# Antibody mutations against a DUF4258 domain-containing protein

The target is a DUF4258 domain-containing protein from the Microgenomates group: MKKIVYTKHAEGKLERLRRVGSKVSKNLVAETVFEPENIDFEIDYPKIIASRPLDKLHILRVVFRYEDDKIIIVTLYPARKGRYYESKKN

The starting antibody Fv, numbered sequentially along each chain: VH: QVQLVQSGAEVKKPGASVKVSCKASGYTFTEYAIHWVRQAPGQGLEWMGYISSSGAYTKYHQNFKDRVTMTRDTSISTAYMELSRLRSDDTAVYYCARVAMRLPFGKAFGYWGQGTTVTVSS VL: DIVMSQSPSSLSASVGDRVTITCKSSQSISDSYNNINFLAWYQQKPGKSPKLLIYWASTLESGVPDRFSGSGSGTDFTLTISSLQPEDFATYYCQQSYNGYTFGQGTKLEIK

The two are predicted to dock like this:
């Protein structure tokens, strides 16, 4: 089982988002990494960007990389739905 | 040891609904999604959808989105799939499934319930 | 949906034979940047749930005998059983996870 580890930067991003009332949590970050609506392997290679809905208007984007048996959360941020990909039905 | 134990067989009439349960044990229930896959008699496997690990998000295959509801109850480690407006071609074995390991990509279902036979008489 | 086509639909073989089953996707299910093939193989016996054999096209799931192997990339994938055993008579399914989840129609492997 791969363990999620947060960089100091990513922990700081979580705290700042909490202070402004965002719904972002470590559970949602993990859910985004393991159950993404969209995943991009190219734009920030070798880092990976996973995205999923955050609220009615926003997605959460999580930037991560693999290291040994760990998933390292490098950074995360909310963005407007539609900015990076269109939500598609399967 | 991971186990997914499903509710028993159901016989339904066209137009009715069925709700299948899937009780999980042997792992941290809230860390994994539960997927649902069905198999009509003599046919292949058809992915229906999933409910996310938190339960906050569901995604349904287009063929089912108007008739299926997936839920979970973390207090009893149980997921549910309810299919409404049943028709004879919904006769199938319904499986719950969990990924083998937490991967962001290349997902594969390593753990399956024993299946629940739903028969819709027409 | 990405369509997954298996070949053959059925075959008969004897214990000890080498068996090859193919799976073709309607579009590429590979990511060349990370060298990942979004393909899995399952075995299913009558009355039983599916059993995962292979993920990422070629990686054996834990506990799966090494007579099973997988290969391929892009749109063309192969499952090989190098020396067929009595317990290998089953139906085999491929499954993509590149965009959504779709299974092949299955390949039934019967004893000759």

All structures and outcomes here are computed predictions, untested by experiment.

## 1. Heavy-chain G55L

Heavy-chain Gly55 only grazes target Glu31. Is the G55L mutant predicted to bind more strongly than the starting design?

No, more weakly. The mutant cannot be placed reliably on the target, so the start remains the working design. This loop may need glycine's small size or flexibility.

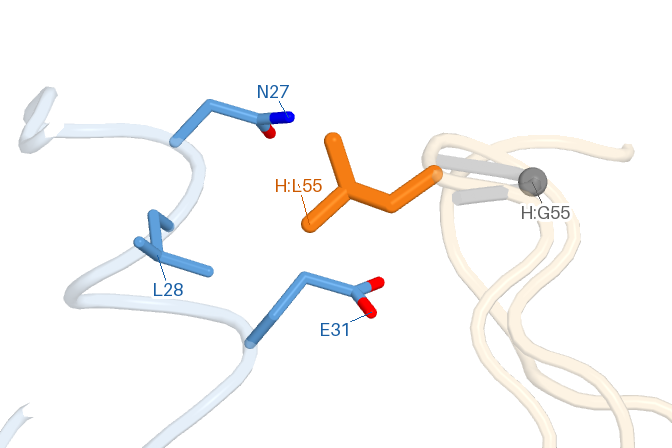
Heavy-chain G55L, with the old residue gray, the new one orange, and target Asn27, Leu28 and Glu31 blue. In every panel, a dashed line is a polar contact in that particular model; some don't hold up in repeat predictions, and the text doesn't count them.

## 2. Heavy-chain Y50N/light-chain Y33D

Heavy-chain Tyr50 brushes target Glu35 and Arg52, while light-chain Tyr33 rests against target Glu42 and Tyr45. Would Y50N/Y33D be expected to mature affinity?

No, predicted affinity erodes, and the pair is dropped. No dependable pose emerges. Aspartate near target Glu42 could be repelled, but either lost ring might matter.

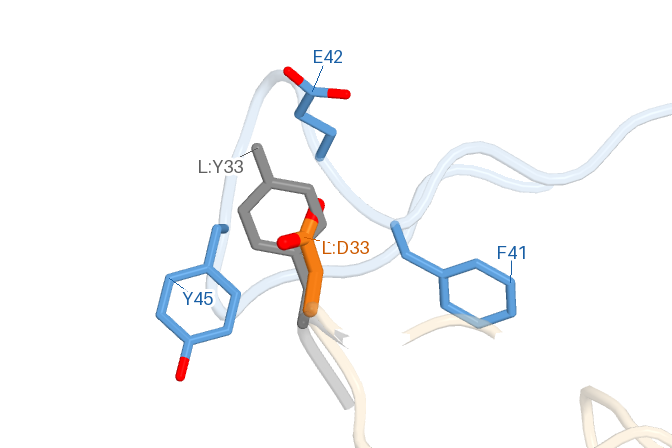
Light-chain Y33D with target Phe41, Glu42 and Tyr45.

## 3. Light-chain S32I/N34Y

Light-chain Ser32 has no lasting target contact, and Asn34 leans on target Phe41. Tighter or looser modelled binding after S32I/N34Y?

Much tighter, and both mutations enter the working design. Light-chain Tyr34 packs against target Phe41, Tyr45 and Ile48 and hydrogen-bonds to the Pro46 backbone. Light-chain Ile36 also reaches target Phe41, while light-chain Ile32 stays unengaged. An aromatic ring covering this hydrophobic patch is a plausible cause, though the two mutations arrive together.

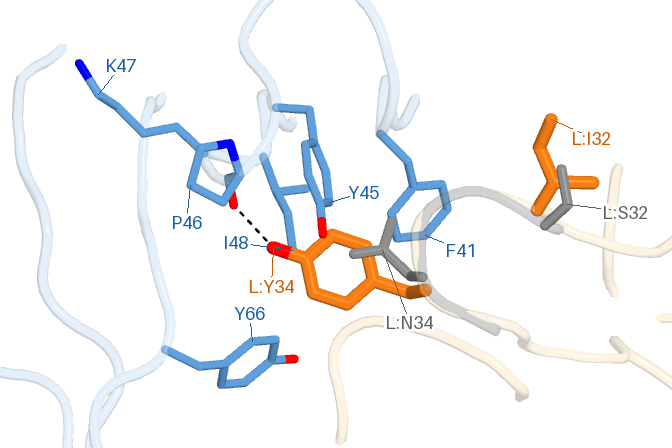
Light-chain S32I/N34Y with target Phe41, Tyr45, Pro46 and Ile48.

## 4. Heavy-chain S52N

Heavy-chain Ser52 hydrogen-bonds to target Glu31. What does S52N do to predicted affinity?

It lowers it sharply, so serine stays. The model finds no convincing pose. Asparagine can also donate hydrogen bonds, but is probably too long for this spacing.

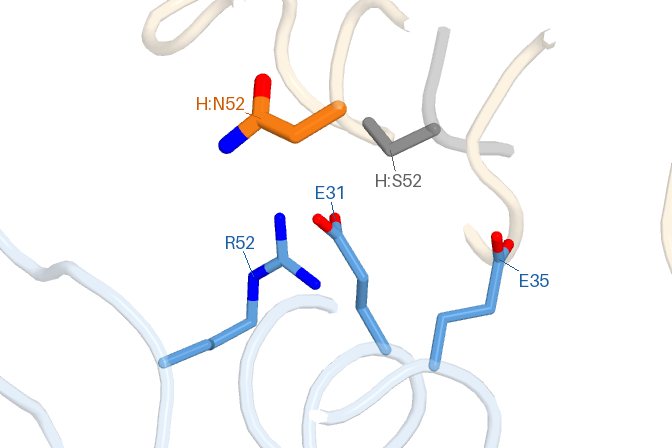
Heavy-chain S52N with target Glu31, Glu35 and Arg52.

## 5. Heavy-chain S52Y

Tyrosine has a hydroxyl, like the one heavy-chain Ser52 offers target Glu31. Does S52Y weaken or strengthen the modelled grip?

It weakens it greatly and is discarded. The binding geometry is uncertain, but both replacements suggest that this position needs a small hydrogen-bond donor close to the backbone.

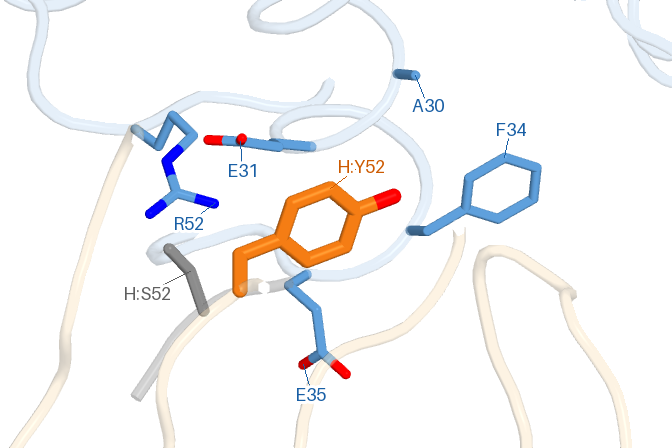
Heavy-chain S52Y with target Glu31, Phe34, Glu35 and Arg52.

## 6. Heavy-chain S53R

Heavy-chain Ser53 hydrogen-bonds to target Glu31 and Glu35, also holding the latter through its backbone. Is the S53R mutant a stronger predicted binder than the working design?

No, far weaker, and it is set aside without a trustworthy pose. Arginine complements the glutamates in charge, but its bulk likely disrupts the close hydrogen bonding.

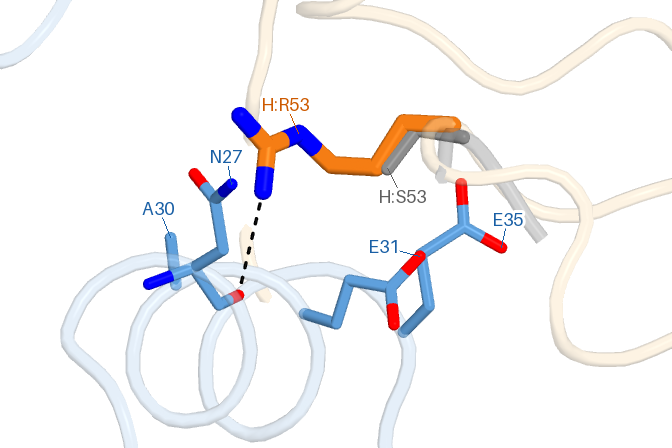
Heavy-chain S53R with target Asn27, Ala30, Glu31 and Glu35.

## 7. Heavy-chain S54D/light-chain Y34G

Heavy-chain Ser54 hydrogen-bonds to target Glu31 through side chain and backbone. Light-chain Tyr34 contacts target Phe41, Tyr45, Pro46 and Ile48. Would S54D/Y34G count as affinity-maturing?

No, computed affinity erodes severely, and neither is kept. Heavy-chain Asp54 forms a salt bridge with target Arg52 but sits near the like-charged Glu31, which loses its bond to heavy-chain Ser52. Light-chain Gly34 has no stable contact, and light-chain Ile32 replaces Tyr33 against target Glu42. Repulsion and lost packing may both contribute.

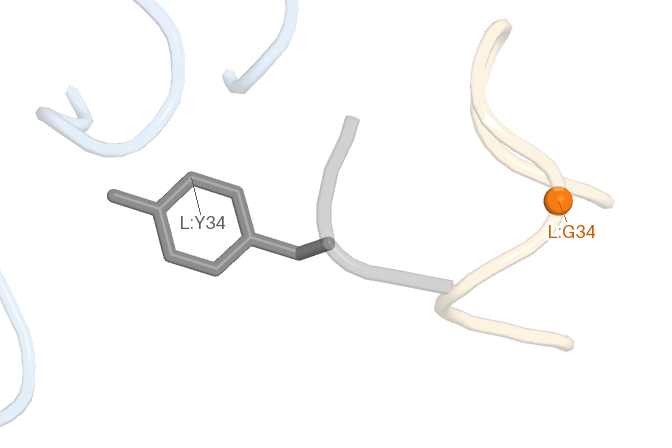
Light-chain Y34G, with no target residue near enough to draw.

## 8. Heavy-chain M101L/L103F

Heavy-chain Met101 makes no consistent contact, and Leu103 skims target Phe34. Is binding predicted to be tighter or looser after M101L/L103F?

Looser, so the working design stands. Heavy-chain Leu101 remains unengaged and Phe103 meets target Lys2. However, heavy-chain Arg102 leaves target Met1, and light-chain Ile36 leaves target Phe41. Either mutation might alter how the loops sit.

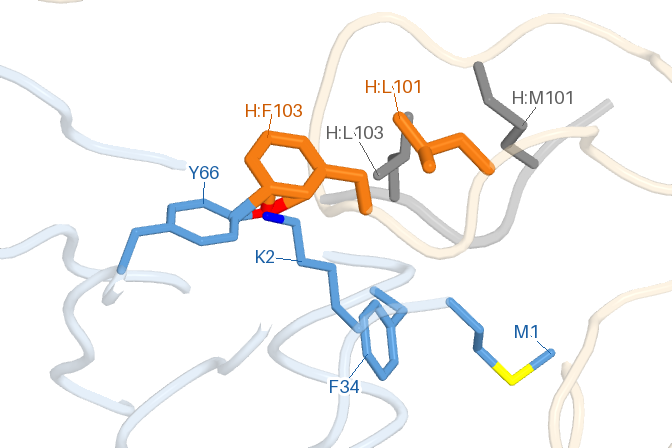
Heavy-chain M101L/L103F with target Met1, Lys2, Phe34 and Tyr66.

## 9. Heavy-chain S54R/F105Y

Heavy-chain Ser54 bonds to target Glu31, and heavy-chain Phe105 lies against target Phe41 and Tyr66. What does S54R/F105Y do to computed affinity?

It lowers it steeply, and both are dropped. With no reliable pose, the cause is open: arginine may crowd the serine loop, or the added hydroxyl may suit its nonpolar surroundings poorly.

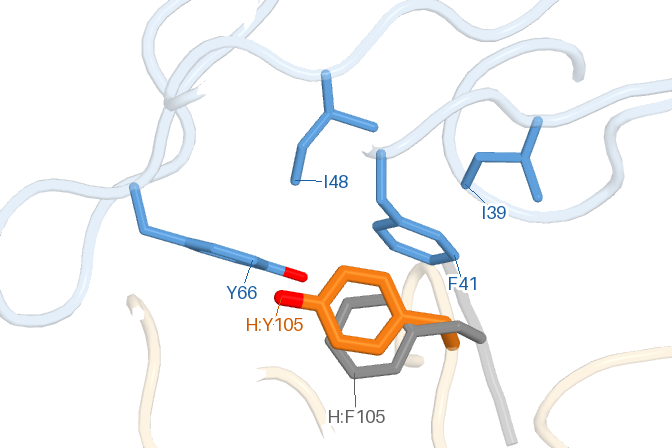
Heavy-chain F105Y with target Ile39, Phe41, Ile48 and Tyr66.

## 10. Heavy-chain Y57Q/M101G

Heavy-chain Tyr57 hydrogen-bonds to target Glu37 and packs against Arg52 and Pro53, while heavy-chain Met101 lacks a regular partner. Does Y57Q/M101G weaken or strengthen the predicted grip?

It weakens it greatly and is not retained. Heavy-chain Gln57 touches target Pro53 and bonds to the Leu54 backbone. Heavy-chain His35 and Tyr50 gain bonds to target Glu35 and Arg52, respectively, but heavy-chain Ser52 and Ser53 lose theirs to target Glu31 and Glu35. Removing the ring or loosening CDR-H3 with glycine may unsettle the serine network.

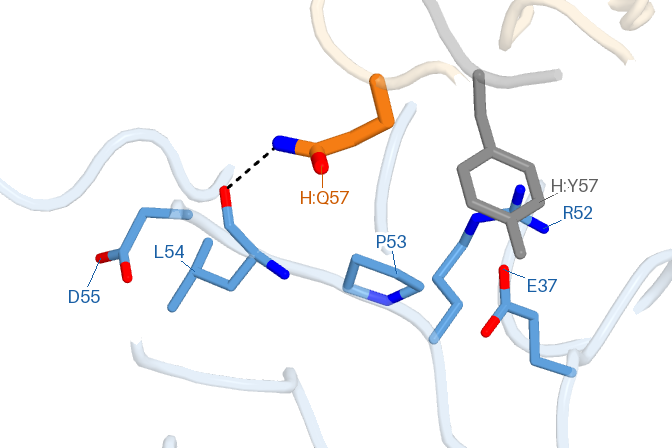
Heavy-chain Y57Q with target Glu37, Arg52, Pro53 and Leu54.

## 11. Heavy-chain G55Y/light-chain F38W

Heavy-chain Gly55 lies just within reach of target Glu31, and light-chain Phe38 rests on target Phe41. Is the G55Y/F38W mutant expected to bind more strongly than the working design?

No, far more weakly, and it is discarded. Its placement is unresolved. The result fits a need for glycine at heavy-chain position 55, although the larger tryptophan could also interfere.

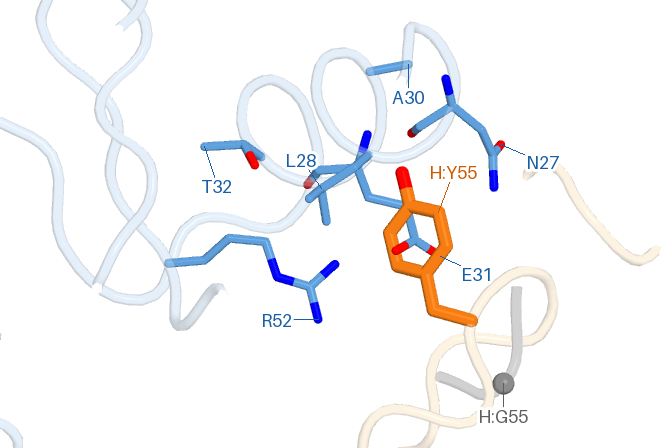
Heavy-chain G55Y with target Asn27, Leu28, Glu31 and Arg52.

## 12. Light-chain Y34G

Light-chain Tyr34 covers target Phe41, Tyr45 and Ile48 and bonds to the Pro46 backbone. Would Y34G alone mature affinity?

No, modelled affinity erodes, so tyrosine stays. Glycine holds none of those contacts, and target Phe41 also loses heavy-chain Phe105 and light-chain Ile36. New contacts elsewhere with target Ile48 and Glu42 apparently cannot compensate. This isolates the tyrosine's value and suggests that heavy-chain S54D adds to the larger loss in mutant 7.

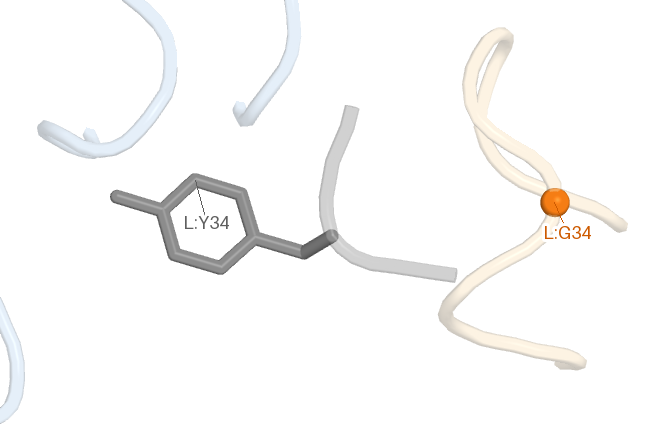
Light-chain Y34G, with no target residue within drawing range.

## 13. Heavy-chain G106L/light-chain D31I

Heavy-chain Gly106 has no persistent contact, and light-chain Asp31 sits against target Phe41. Tighter or looser predicted binding after G106L/D31I?

Looser, and neither is carried forward. Light-chain Ile31 still touches only target Phe41, and heavy-chain Leu106 finds no partner. Heavy-chain Pro104 and Phe105 repack, while hydrogen bonds disappear from heavy-chain Lys107 to the target Phe34 backbone and from light-chain Tyr33 to target Glu42. Leucine may distort CDR-H3, but its effect cannot be separated from isoleucine's.

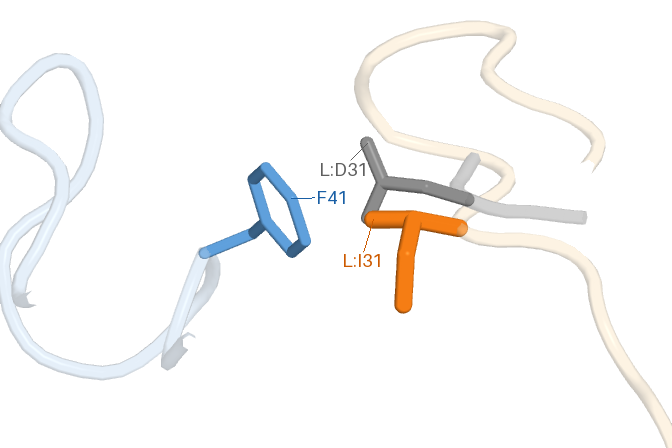
Light-chain D31I with target Phe41.

## 14. Heavy-chain S53V/K59R

Heavy-chain Ser53 bonds to target Glu31 and Glu35, while heavy-chain Lys59 brushes target Lys88 and Asn90. What does S53V/K59R do to expected affinity?

It lowers it sharply, leaving the working design unchanged. Heavy-chain Val53 makes no lasting contact, and Arg59 packs against target Asn90 near the like-charged Lys88. The missing hydroxyl is a likely cause, in line with S53R, and repulsion may add to it.

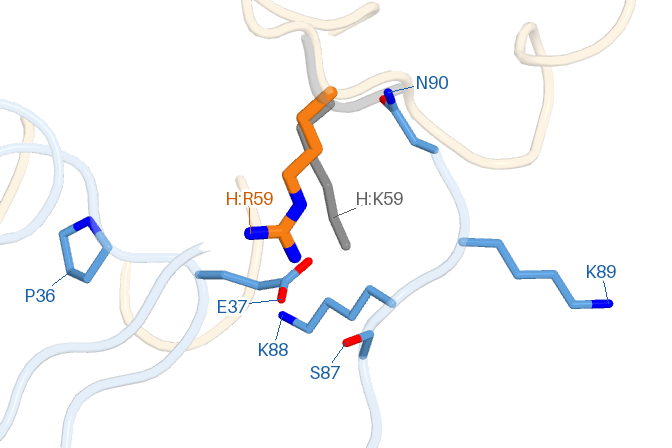
Heavy-chain K59R with target Pro36, Glu37, Lys88 and Asn90.

## 15. Light-chain D31M

Light-chain Asp31 touches target Phe41. Does D31M weaken or strengthen the modelled grip?

It strengthens it and joins the working design. Light-chain Met31 spans target Phe41, Tyr45 and Ile48, and the pose shifts. Heavy-chain Ala33 now packs against target Glu35, and heavy-chain Tyr50 bonds to the backbones of target Glu35 and Pro36. Heavy-chain Pro104 releases target Val33, and light-chain Tyr33 releases target Glu42. Long, flexible and nonpolar, methionine probably fits this patch better than a charged aspartate and reaches further than a branched isoleucine.

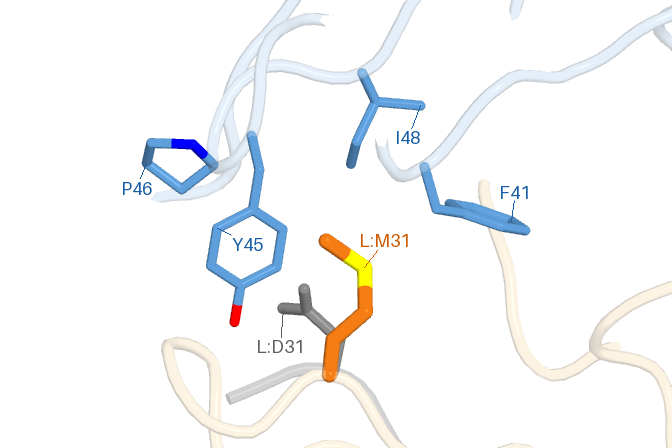
Light-chain D31M with target Phe41, Tyr45, Pro46 and Ile48.

## The resulting design

The best design carries light-chain D31M/S32I/N34Y. It is predicted to bind far better than the start, with moderate confidence in its interface.

Its sequence: VH: QVQLVQSGAEVKKPGASVKVSCKASGYTFTEYAIHWVRQAPGQGLEWMGYISSSGAYTKYHQNFKDRVTMTRDTSISTAYMELSRLRSDDTAVYYCARVAMRLPFGKAFGYWGQGTTVTVSS VL: DIVMSQSPSSLSASVGDRVTITCKSSQSISMIYYNINFLAWYQQKPGKSPKLLIYWASTLESGVPDRFSGSGSGTDFTLTISSLQPEDFATYYCQQSYNGYTFGQGTKLEIK

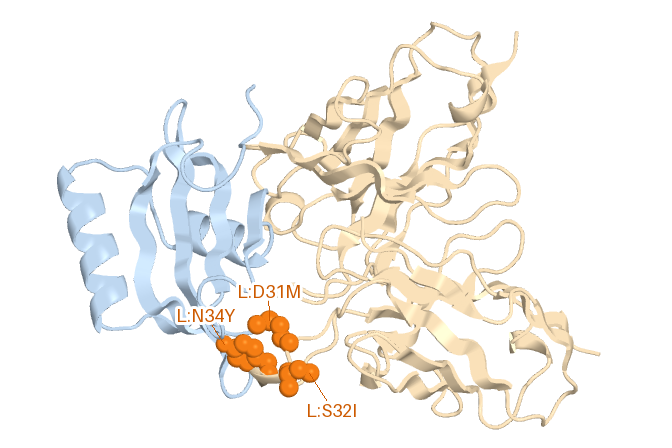
The final complex, with the target pale blue, the antibody pale orange and the mutated side chains as orange spheres.

## What this target wants

At target Glu31 and Glu35, the predictions favor small hydrogen-bond donors: heavy-chain Ser52, Ser53 and Ser54, with Gly55 beside them and Tyr50 and Tyr57 around them. Heavy-chain Pro104 and Phe105 supply nonpolar packing in the region of target Phe34, Phe64 and Tyr66.

Around target Phe41, Tyr45 and Ile48, they favor a flexible hydrophobic side chain at light-chain position 31 and tyrosine at 34. In the final pose, methionine covers that patch while the tyrosine packs against target Pro46 and Tyr66 and bonds to their backbones.

The predictions argue against added bulk at heavy-chain positions 52 to 55, even with a complementary charge, and against removing the light-chain Tyr34 ring. More tentatively, since the evidence comes from paired mutations, they disfavor placing like charges together and altering CDR-H3.